Student: The target is a Trm112p-like protein from Planctomycetota.

Target sequence: MLDEKLLRLVQCPISGQTLQISPAALIVALNEKIAQGLVRDASDQLVESALDQGLTTADGARLYPVRGGIPTLIADAAIELERQEVG

Starting minibinder sequence: GKLEYEDGILLDILPLEKGRVLALFARPSEKDPNVVELDIGEFEVDENGNYRPVRDLDELEKDRDDPELRRDVNRFFAKFAERSKKEVYEILR

The predicted pose of the binder on its target:
């Protein structure tokens, strides 16, 4: 789990928005699509590994994966949630 | 001196101005041994090359509204994520 104090220090690398821990239901739904090969990141690369958590922008548009407690906070790794039809 | 922070493993350093650095550490989660807990600290390098702590995470978070600090922390995570995904995974195994 990413420390909440650390979470309050980071921002979305694209928009500068604050980030929140993604709802568990969103992660479950997203991981189901990932297992089907249906999710691509902002660099159009197939997302092949399940997420343990996600960091969602305040507007709900983007998610950054967290695996093993480690976030991938770069623009290329963003998952645009509207395109994935999960949130 | 060497950067040390309790039982955390040093993952990366971001140089700041005037001999200061941010350092990113990982330690095993108490709840799940396959998950790490990340921590960050600010340190100062003295004339002999020794590091001494300046601000821990609690102190840094109190200054979270400082736009310069927020920018530096985001630069740090961007640098960390892009350096070497294989190298990061090896450190954390």
């Amino acid at each position: 789990m990413l420390d909440e104090k650390l979470l309050r220090l980071v921002q979305c690398p694209i928009s500068g928005q604050t980030l929140q821990i993604s709802p568990a239901a969103l992660i479950v739904a997203l991981n189901e699509k990932i297992a089907q090969g249906l999710v691509r990141d902002a660099s159009d690369q197939l997302v092949e590994s399940a997420l343990d958590q996600g960091l969602t922008t305040a507007d709900g548009a983007r998610l950054y994966p967290v695996r093993g407690g480690i976030p991938t906070l770069i623009a290329d790794a963003a998952i645009e949630l509207e395109r994935q039809e999960v949130g | 001196g060497k950067l040390e922070y309790e039982d955390g493993i040093l993952l990366d350093i971001l140089p700041l101005e005037k001999g200061r650095v941010l350092a990113l550490f990982a330690r095993p989660s108490e709840k799940d041994p396959n998950v790490v807990e990340l921590d960050i600290g600010e340190f100062e390098v003295d004339e002999n090359g020794n590091y001494r702590p300046v601000r821990d995470l609690d102190e840094l978070e109190k200054d979270r509204d400082d736009p310069e600090l927020r920018r530096d922390v985001n630069r740090f995570f961007a640098k960390f994520a892009e350096r070497s995904k294989k190298e990061v995974y090896e450190i954390l195994r």

Tutor: The structures and their effects on binding are all computed estimates, untested by experiment.

Student: What would you expect if E4S+K62A were applied to the binder?

Tutor: Expect roughly unchanged binding. The binder's E4 sits in a loop and K62 in helix 1, and neither position holds a steady contact with the target before or after. That probably explains why both charges are dispensable. The starting design remains the reference, the best so far, on which each new variant is built.

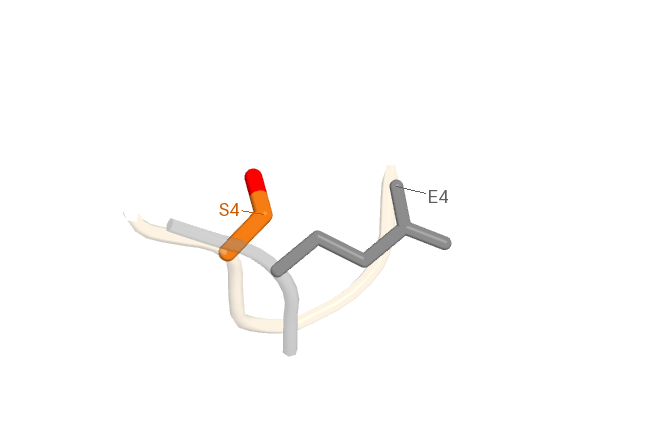
Close-up of E4S, with the old side chain gray and the new one orange; target residues, blue when present, are too distant to appear. Dashes in these pictures mark polar contacts in a single prediction; the text counts only contacts that most of the models share.

Student: Does the V35N variant bind more tightly or more loosely than the reference?

Tutor: Neither; it is predicted to bind about as well. This binder loop residue rests against the target's G68 as either valine or asparagine, so the contact doesn't seem to need a hydrophobic side chain. The reference keeps valine.

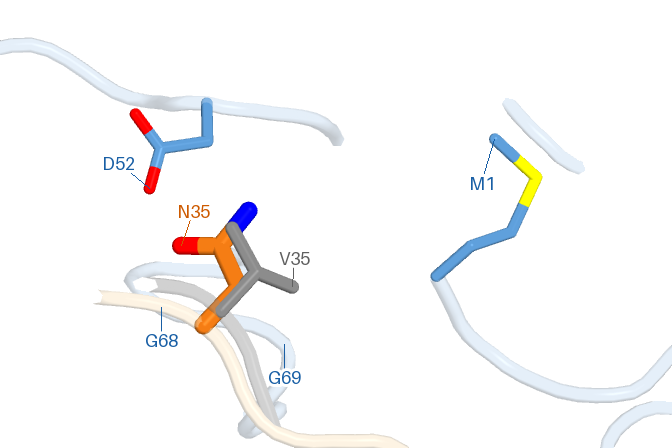
V35N beside the target's M1, D52, G68 and G69.

Student: Will V73T let the binder engage the target more strongly?

Tutor: No, less strongly, according to the prediction. The binder's V73, in helix 2, lies against the target's L9, and so does threonine. The two are similar in shape, but threonine replaces a methyl with a hydroxyl, probably a poorer neighbor for leucine. The swap is dropped.

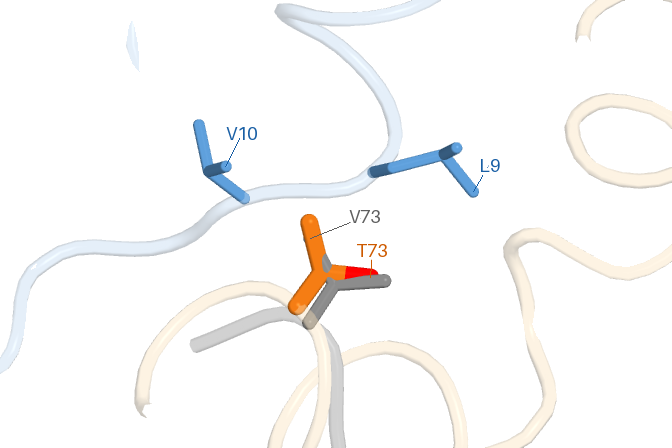
V73T with the target's L9 and V10.

Student: Judge the L57F+E61R variant: does binding drop?

Tutor: Yes, predicted binding drops sharply. In the reference's helix 1, L57 nestles against the target's D3, K5 and L6, while E61 touches the target's K5 and forms a salt bridge with its R8. The variant can't be placed reliably on the target, so its contacts are unknown. Phenylalanine may crowd the site and arginine may repel R8, but their effects can't be separated. Neither is kept.

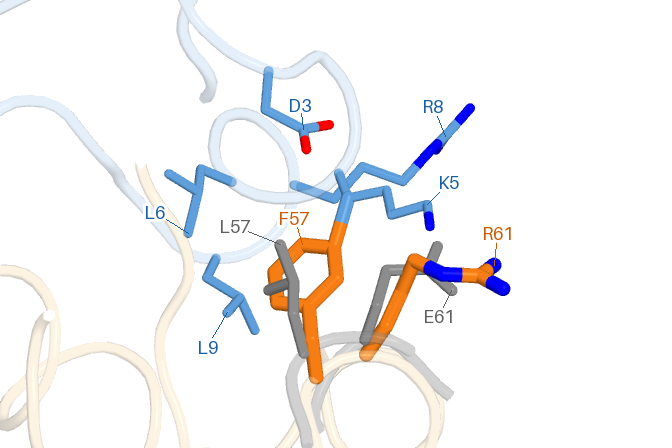
L57F+E61R with the target's D3, K5, L6, R8 and L9.

Student: What should I expect from I9H+V35T?

Tutor: Expect little change in binding. Binder position 9, in strand 1, has no lasting target contact with either side chain. Threonine at 35 meets the target's G68 as valine does, another sign that this loop accepts a neutral polar residue. The reference stays as it is.

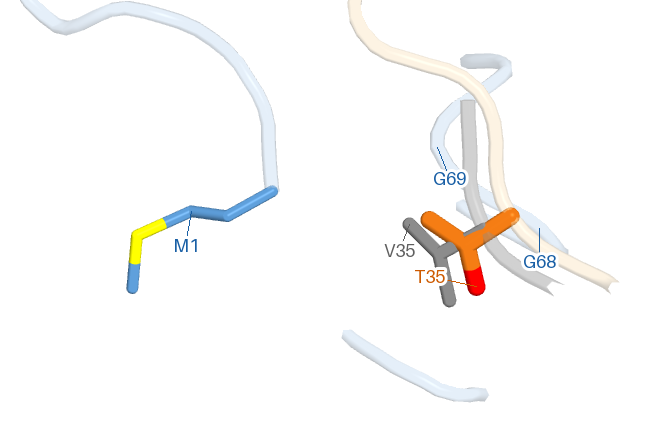
V35T near the target's M1, G68 and G69.

Student: Does L69M make the binder hold on more tightly or more loosely?

Tutor: More loosely, in the model. The binder's L69, in helix 2, sits against the target's L9, whereas methionine only grazes it. Both are hydrophobic, so the likely difference is shape, with branched leucine fitting better than a slender, flexible chain. Leucine stays.

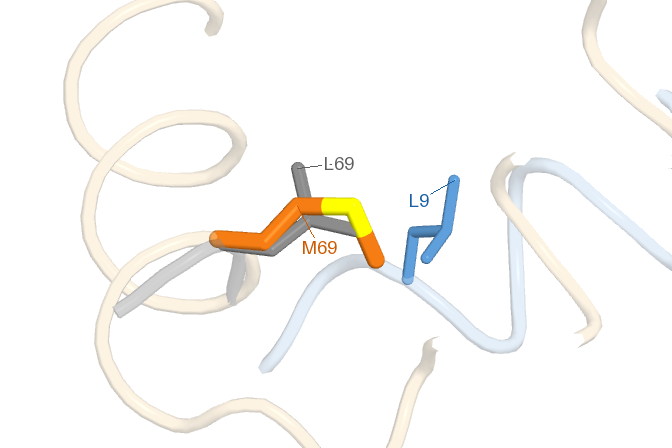
L69M beside the target's L9.

Student: Will V35S+F77M give stronger engagement?

Tutor: Yes, stronger binding is predicted, and this variant becomes the reference. Serine preserves the loop's contact with the target's G68. In binder helix 2, F77 touches the target's L6, V10, P71 and L73, while methionine retains only P71.

Elsewhere, the binder's L38 gains contact with the target's I70, and its N74 gains a hydrogen bond to the backbone of the target's L9. The binder's I40 and V73 ease away from the target's L6 and L9, respectively. Replacing the rigid ring may let the surfaces settle differently, but neither swap appears alone, so neither can take the credit.

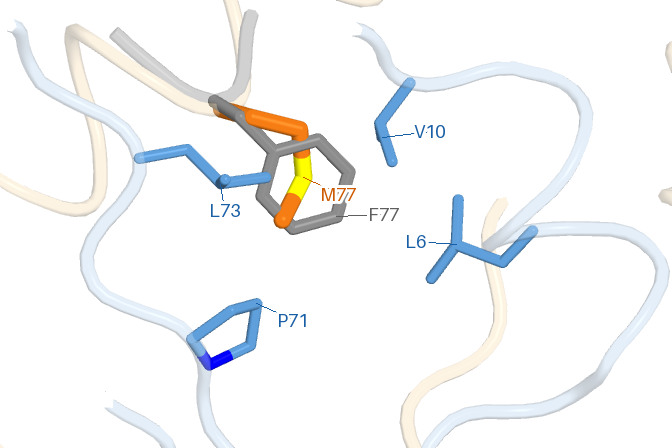
F77M among the target's L6, V10, P71 and L73.

Student: Give me your verdict on L57Y: does binding fall?

Tutor: Yes, it is predicted to fall steeply. Leucine contacts the target's D3, K5 and L6; tyrosine touches K5 and L9 and hydrogen-bonds to the K5 backbone. The binder's D58 loses its salt bridge to that lysine, and its E61 loses contact with it too. New interactions, including a salt bridge from the binder's D39 to the same lysine, don't compensate. An aromatic ring may be too bulky here, which also fits the variant containing L57F. Leucine is retained.

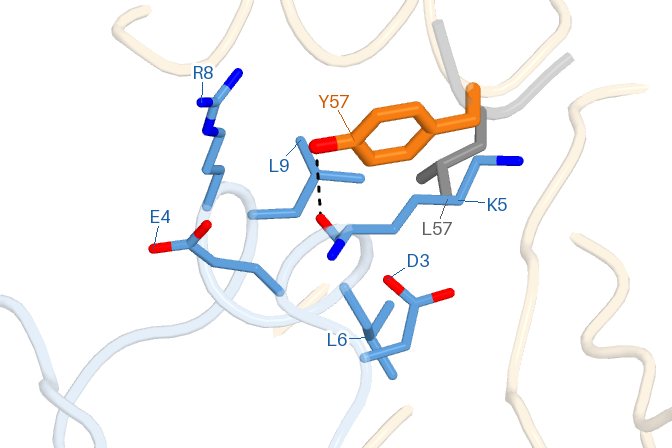
L57Y with the target's D3, E4, K5, L6, R8 and L9.

Student: What would you expect from V73T on the current reference?

Tutor: Expect much weaker binding. Valine now only brushes the target's L9 and V10, while threonine presses against L9 and hydrogen-bonds to its backbone. The binder's L60 and L69 also close in on that leucine, but its N74 loses its own bond to the L9 backbone. Threonine may be competing with N74, adding to the cost of polarity in a hydrophobic spot. Valine stays.

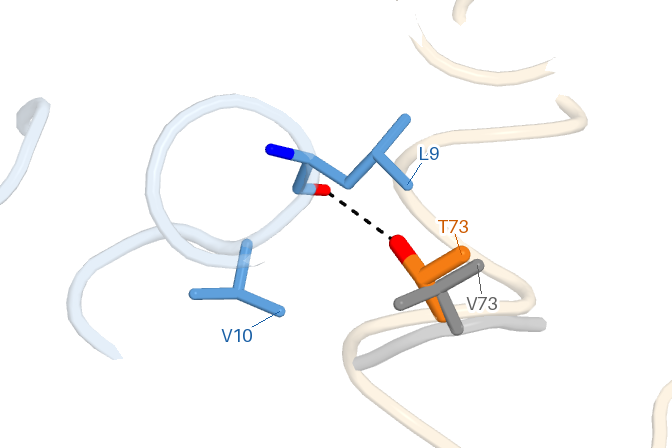
V73T next to the target's L9 and V10.

Student: Is E30K+V73T a tighter or looser binder than the reference?

Tutor: Far looser, by prediction, so neither swap carries forward. Binder loop position 30 makes no steady target contact with either charge. T73 lies against the target's L9 and V10, and the binder's N74 again loses its bond to the L9 backbone. V73T alone gives a similarly large setback, so there is no need to blame E30K.

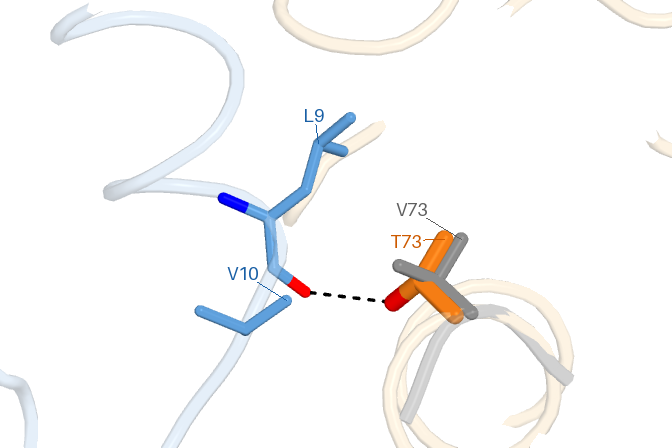
The V73T swap of E30K+V73T, with the target's L9 and V10.

Student: Will E17K strengthen the binder's hold?

Tutor: No, the computed hold is weaker. Position 17, in binder strand 1, has no stable target contact as glutamate or lysine. Elsewhere, the binder's M77 picks up the target's L73, and its N74 loses the bond to the target's L9. The contacts don't explain how this charge reversal leads to those shifts. The swap is set aside.

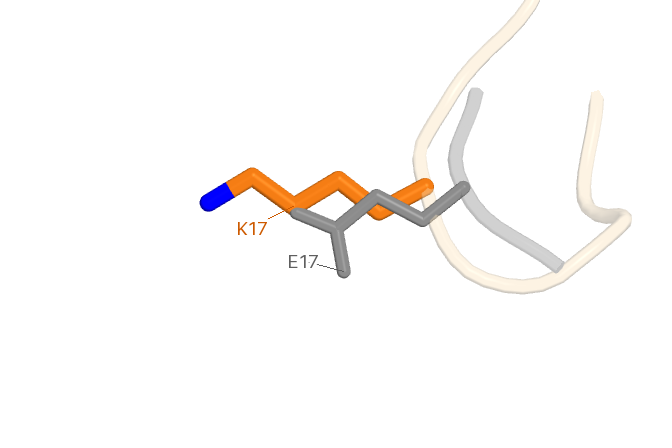
E17K, with no target residue near enough to be drawn.

Student: Judge S35D: does binding weaken?

Tutor: Yes, modelled binding weakens. Aspartate still touches the target's G68, but it brings a negative charge close to the target's D52. Repulsion is the likely cause, since valine, threonine, serine and even the similarly sized asparagine are all accommodated here, and all are neutral. The reference keeps serine.

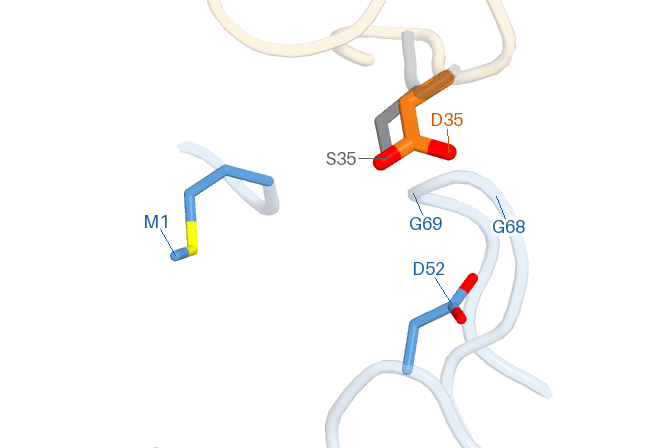
S35D with the target's M1, D52, G68 and G69.

Student: What would you expect if the binder carried E82R?

Tutor: Expect stronger binding. The binder's E82, in helix 2, leans on the target's I74 but sits near the target's negatively charged D76. Arginine keeps the I74 contact without that pairing of like charges, and the binder's A81 now reaches I74 as well. No salt bridge to D76 appears, so relief of repulsion and closer packing are the plausible reasons. This variant becomes the reference.

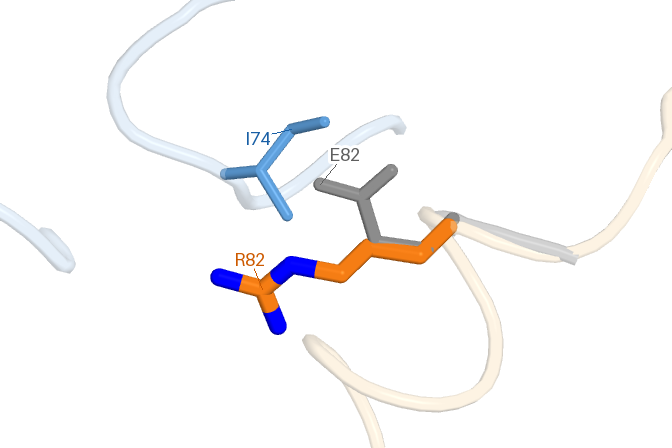
E82R beside the target's I74.

Student: Does the I40V variant bind more tightly or more loosely?

Tutor: More loosely, the prediction says. In binder strand 3, isoleucine only skims the target's L6, and the smaller valine actually makes fuller contact. Meanwhile, the binder's N74 loses its bond to the target's L9 backbone. Perhaps the surfaces shift to fill the space, at that bond's expense. Isoleucine stays.

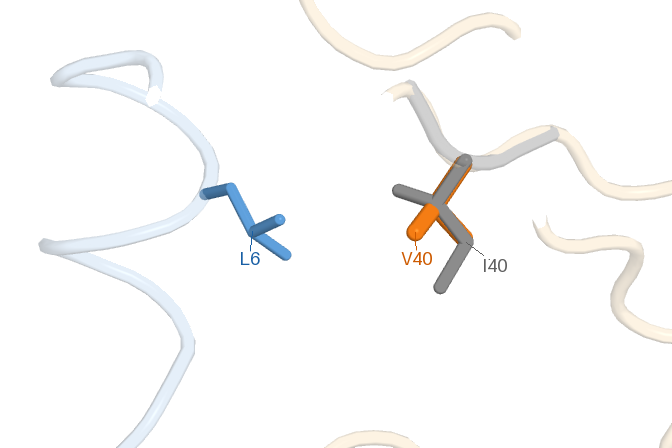
I40V beside the target's L6.

Student: Will E37D let it engage more strongly?

Tutor: No, about as strongly in the model. Either acid at this position in binder strand 3 makes only glancing contact with the target's M1, so shortening the side chain probably has little to disturb. The reference is unchanged.

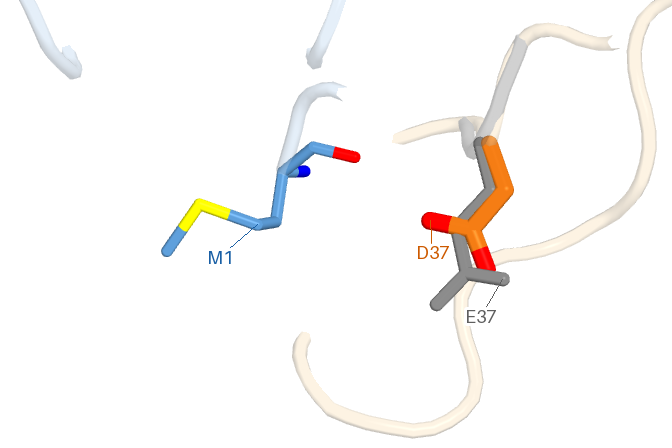
E37D near the target's M1.

Student: How do you judge E37D+V73T: does binding drop?

Tutor: Yes, it is expected to drop. The binder's D37 still hardly reaches the target's M1, while T73 touches the target's V10 in addition to the L9 that valine contacts. The binder's N74 loses its bond to that leucine's backbone, and its A81 leaves the target's I74. Since E37D alone changes little, threonine is the probable cause. Neither swap is adopted.

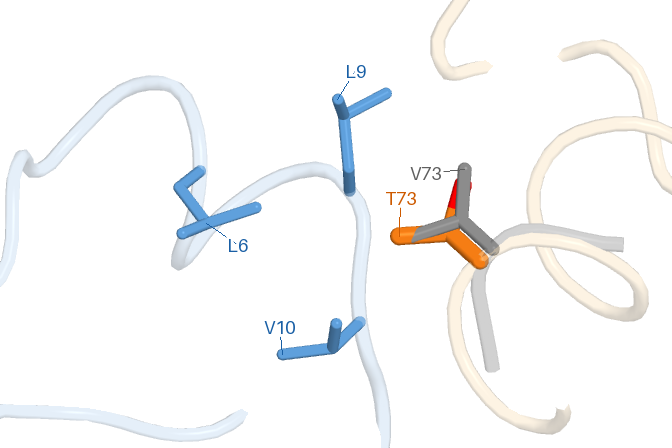
V73T with the target's L6, L9 and V10.

Student: What would you expect of E61D+L69Y?

Tutor: Expect far weaker binding. The binder's D61 keeps the salt bridge to the target's R8 and the contact with its K5, but lacks glutamate's packing against R8. Tyrosine at 69 presses on the target's L9, which leucine only brushes in this reference, and the binder's R70 loses a hydrogen bond to the target's R8 backbone. The shorter acid, the bulkier ring or both could be responsible. Both are discarded.

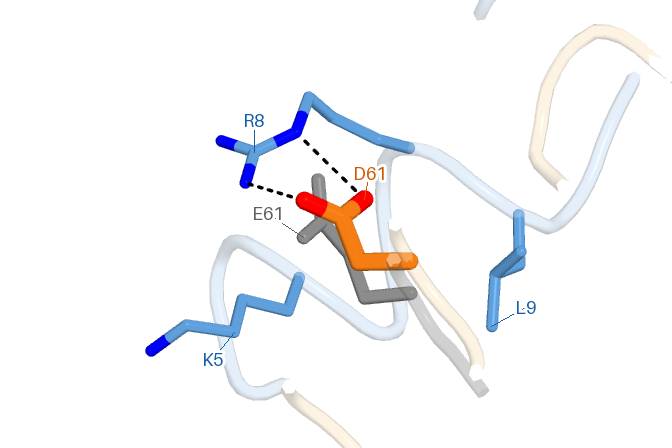
E61D with the target's K5, R8 and L9.

Student: Is binding tighter or looser with V88I?

Tutor: Neither; it is predicted to be about the same. From binder helix 3, valine and isoleucine both just graze the target's I70, so the extra carbon seems to add nothing useful. Valine remains.

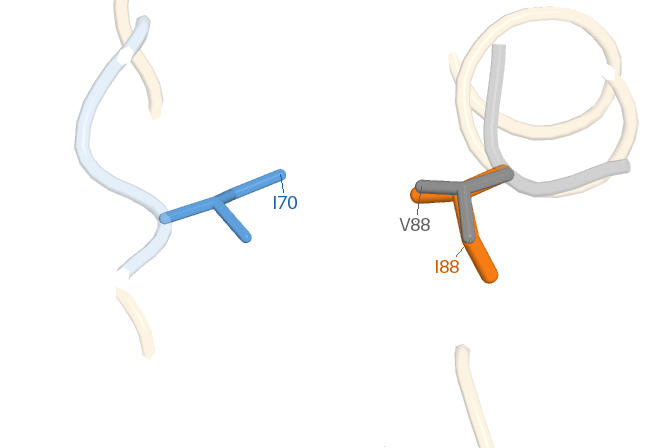
V88I near the target's I70.

Student: Which design comes out best overall?

Tutor: The one carrying V35S+F77M+E82R. It is predicted to bind far better than the starting design, with a confidently modelled interface.

Final sequence: GKLEYEDGILLDILPLEKGRVLALFARPSEKDPNSVELDIGEFEVDENGNYRPVRDLDELEKDRDDPELRRDVNRFMAKFARRSKKEVYEILR

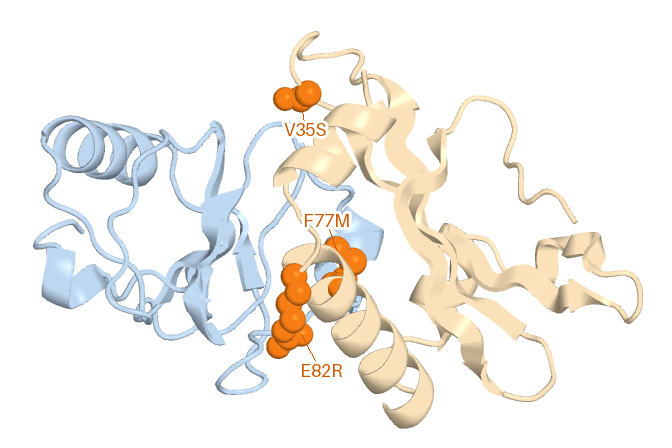
The whole final complex, with the target pale blue, the binder pale orange and the side chains that differ from the start as orange spheres.

Student: So what does this target want from a binder?

Tutor: Facing the target's helix, the predictions favor leucine at binder position 57, with acids at 58 and 61 to pair with the target's K5 and R8. Near the target's L6 and L9, they favor branched hydrophobic side chains: the binder's I40, L69 and V73.

Along the target's loop from G68 to I74, the best model has the binder's V36 making a backbone hydrogen bond to G68, with hydrophobic packing from the binder's V36, L38, F80 and A81, though no variant probes those positions. The predictions favor a neutral residue at binder position 35, with serine there and methionine at 77 supported as a pair, and arginine over glutamate at 82.

The binder's R70 and N74 supply hydrogen bonds to the target's backbone. The bond from N74 to the target's L9 looks worth protecting, since several variants with weaker predicted binding lose it even while gaining other contacts. The predictions argue against aromatic rings at binder position 57, threonine at 73, the E61D+L69Y pair, and acids near the target's D52 or D76. They also disfavor E17K, so even a binder position without target contacts can't be assumed free to change.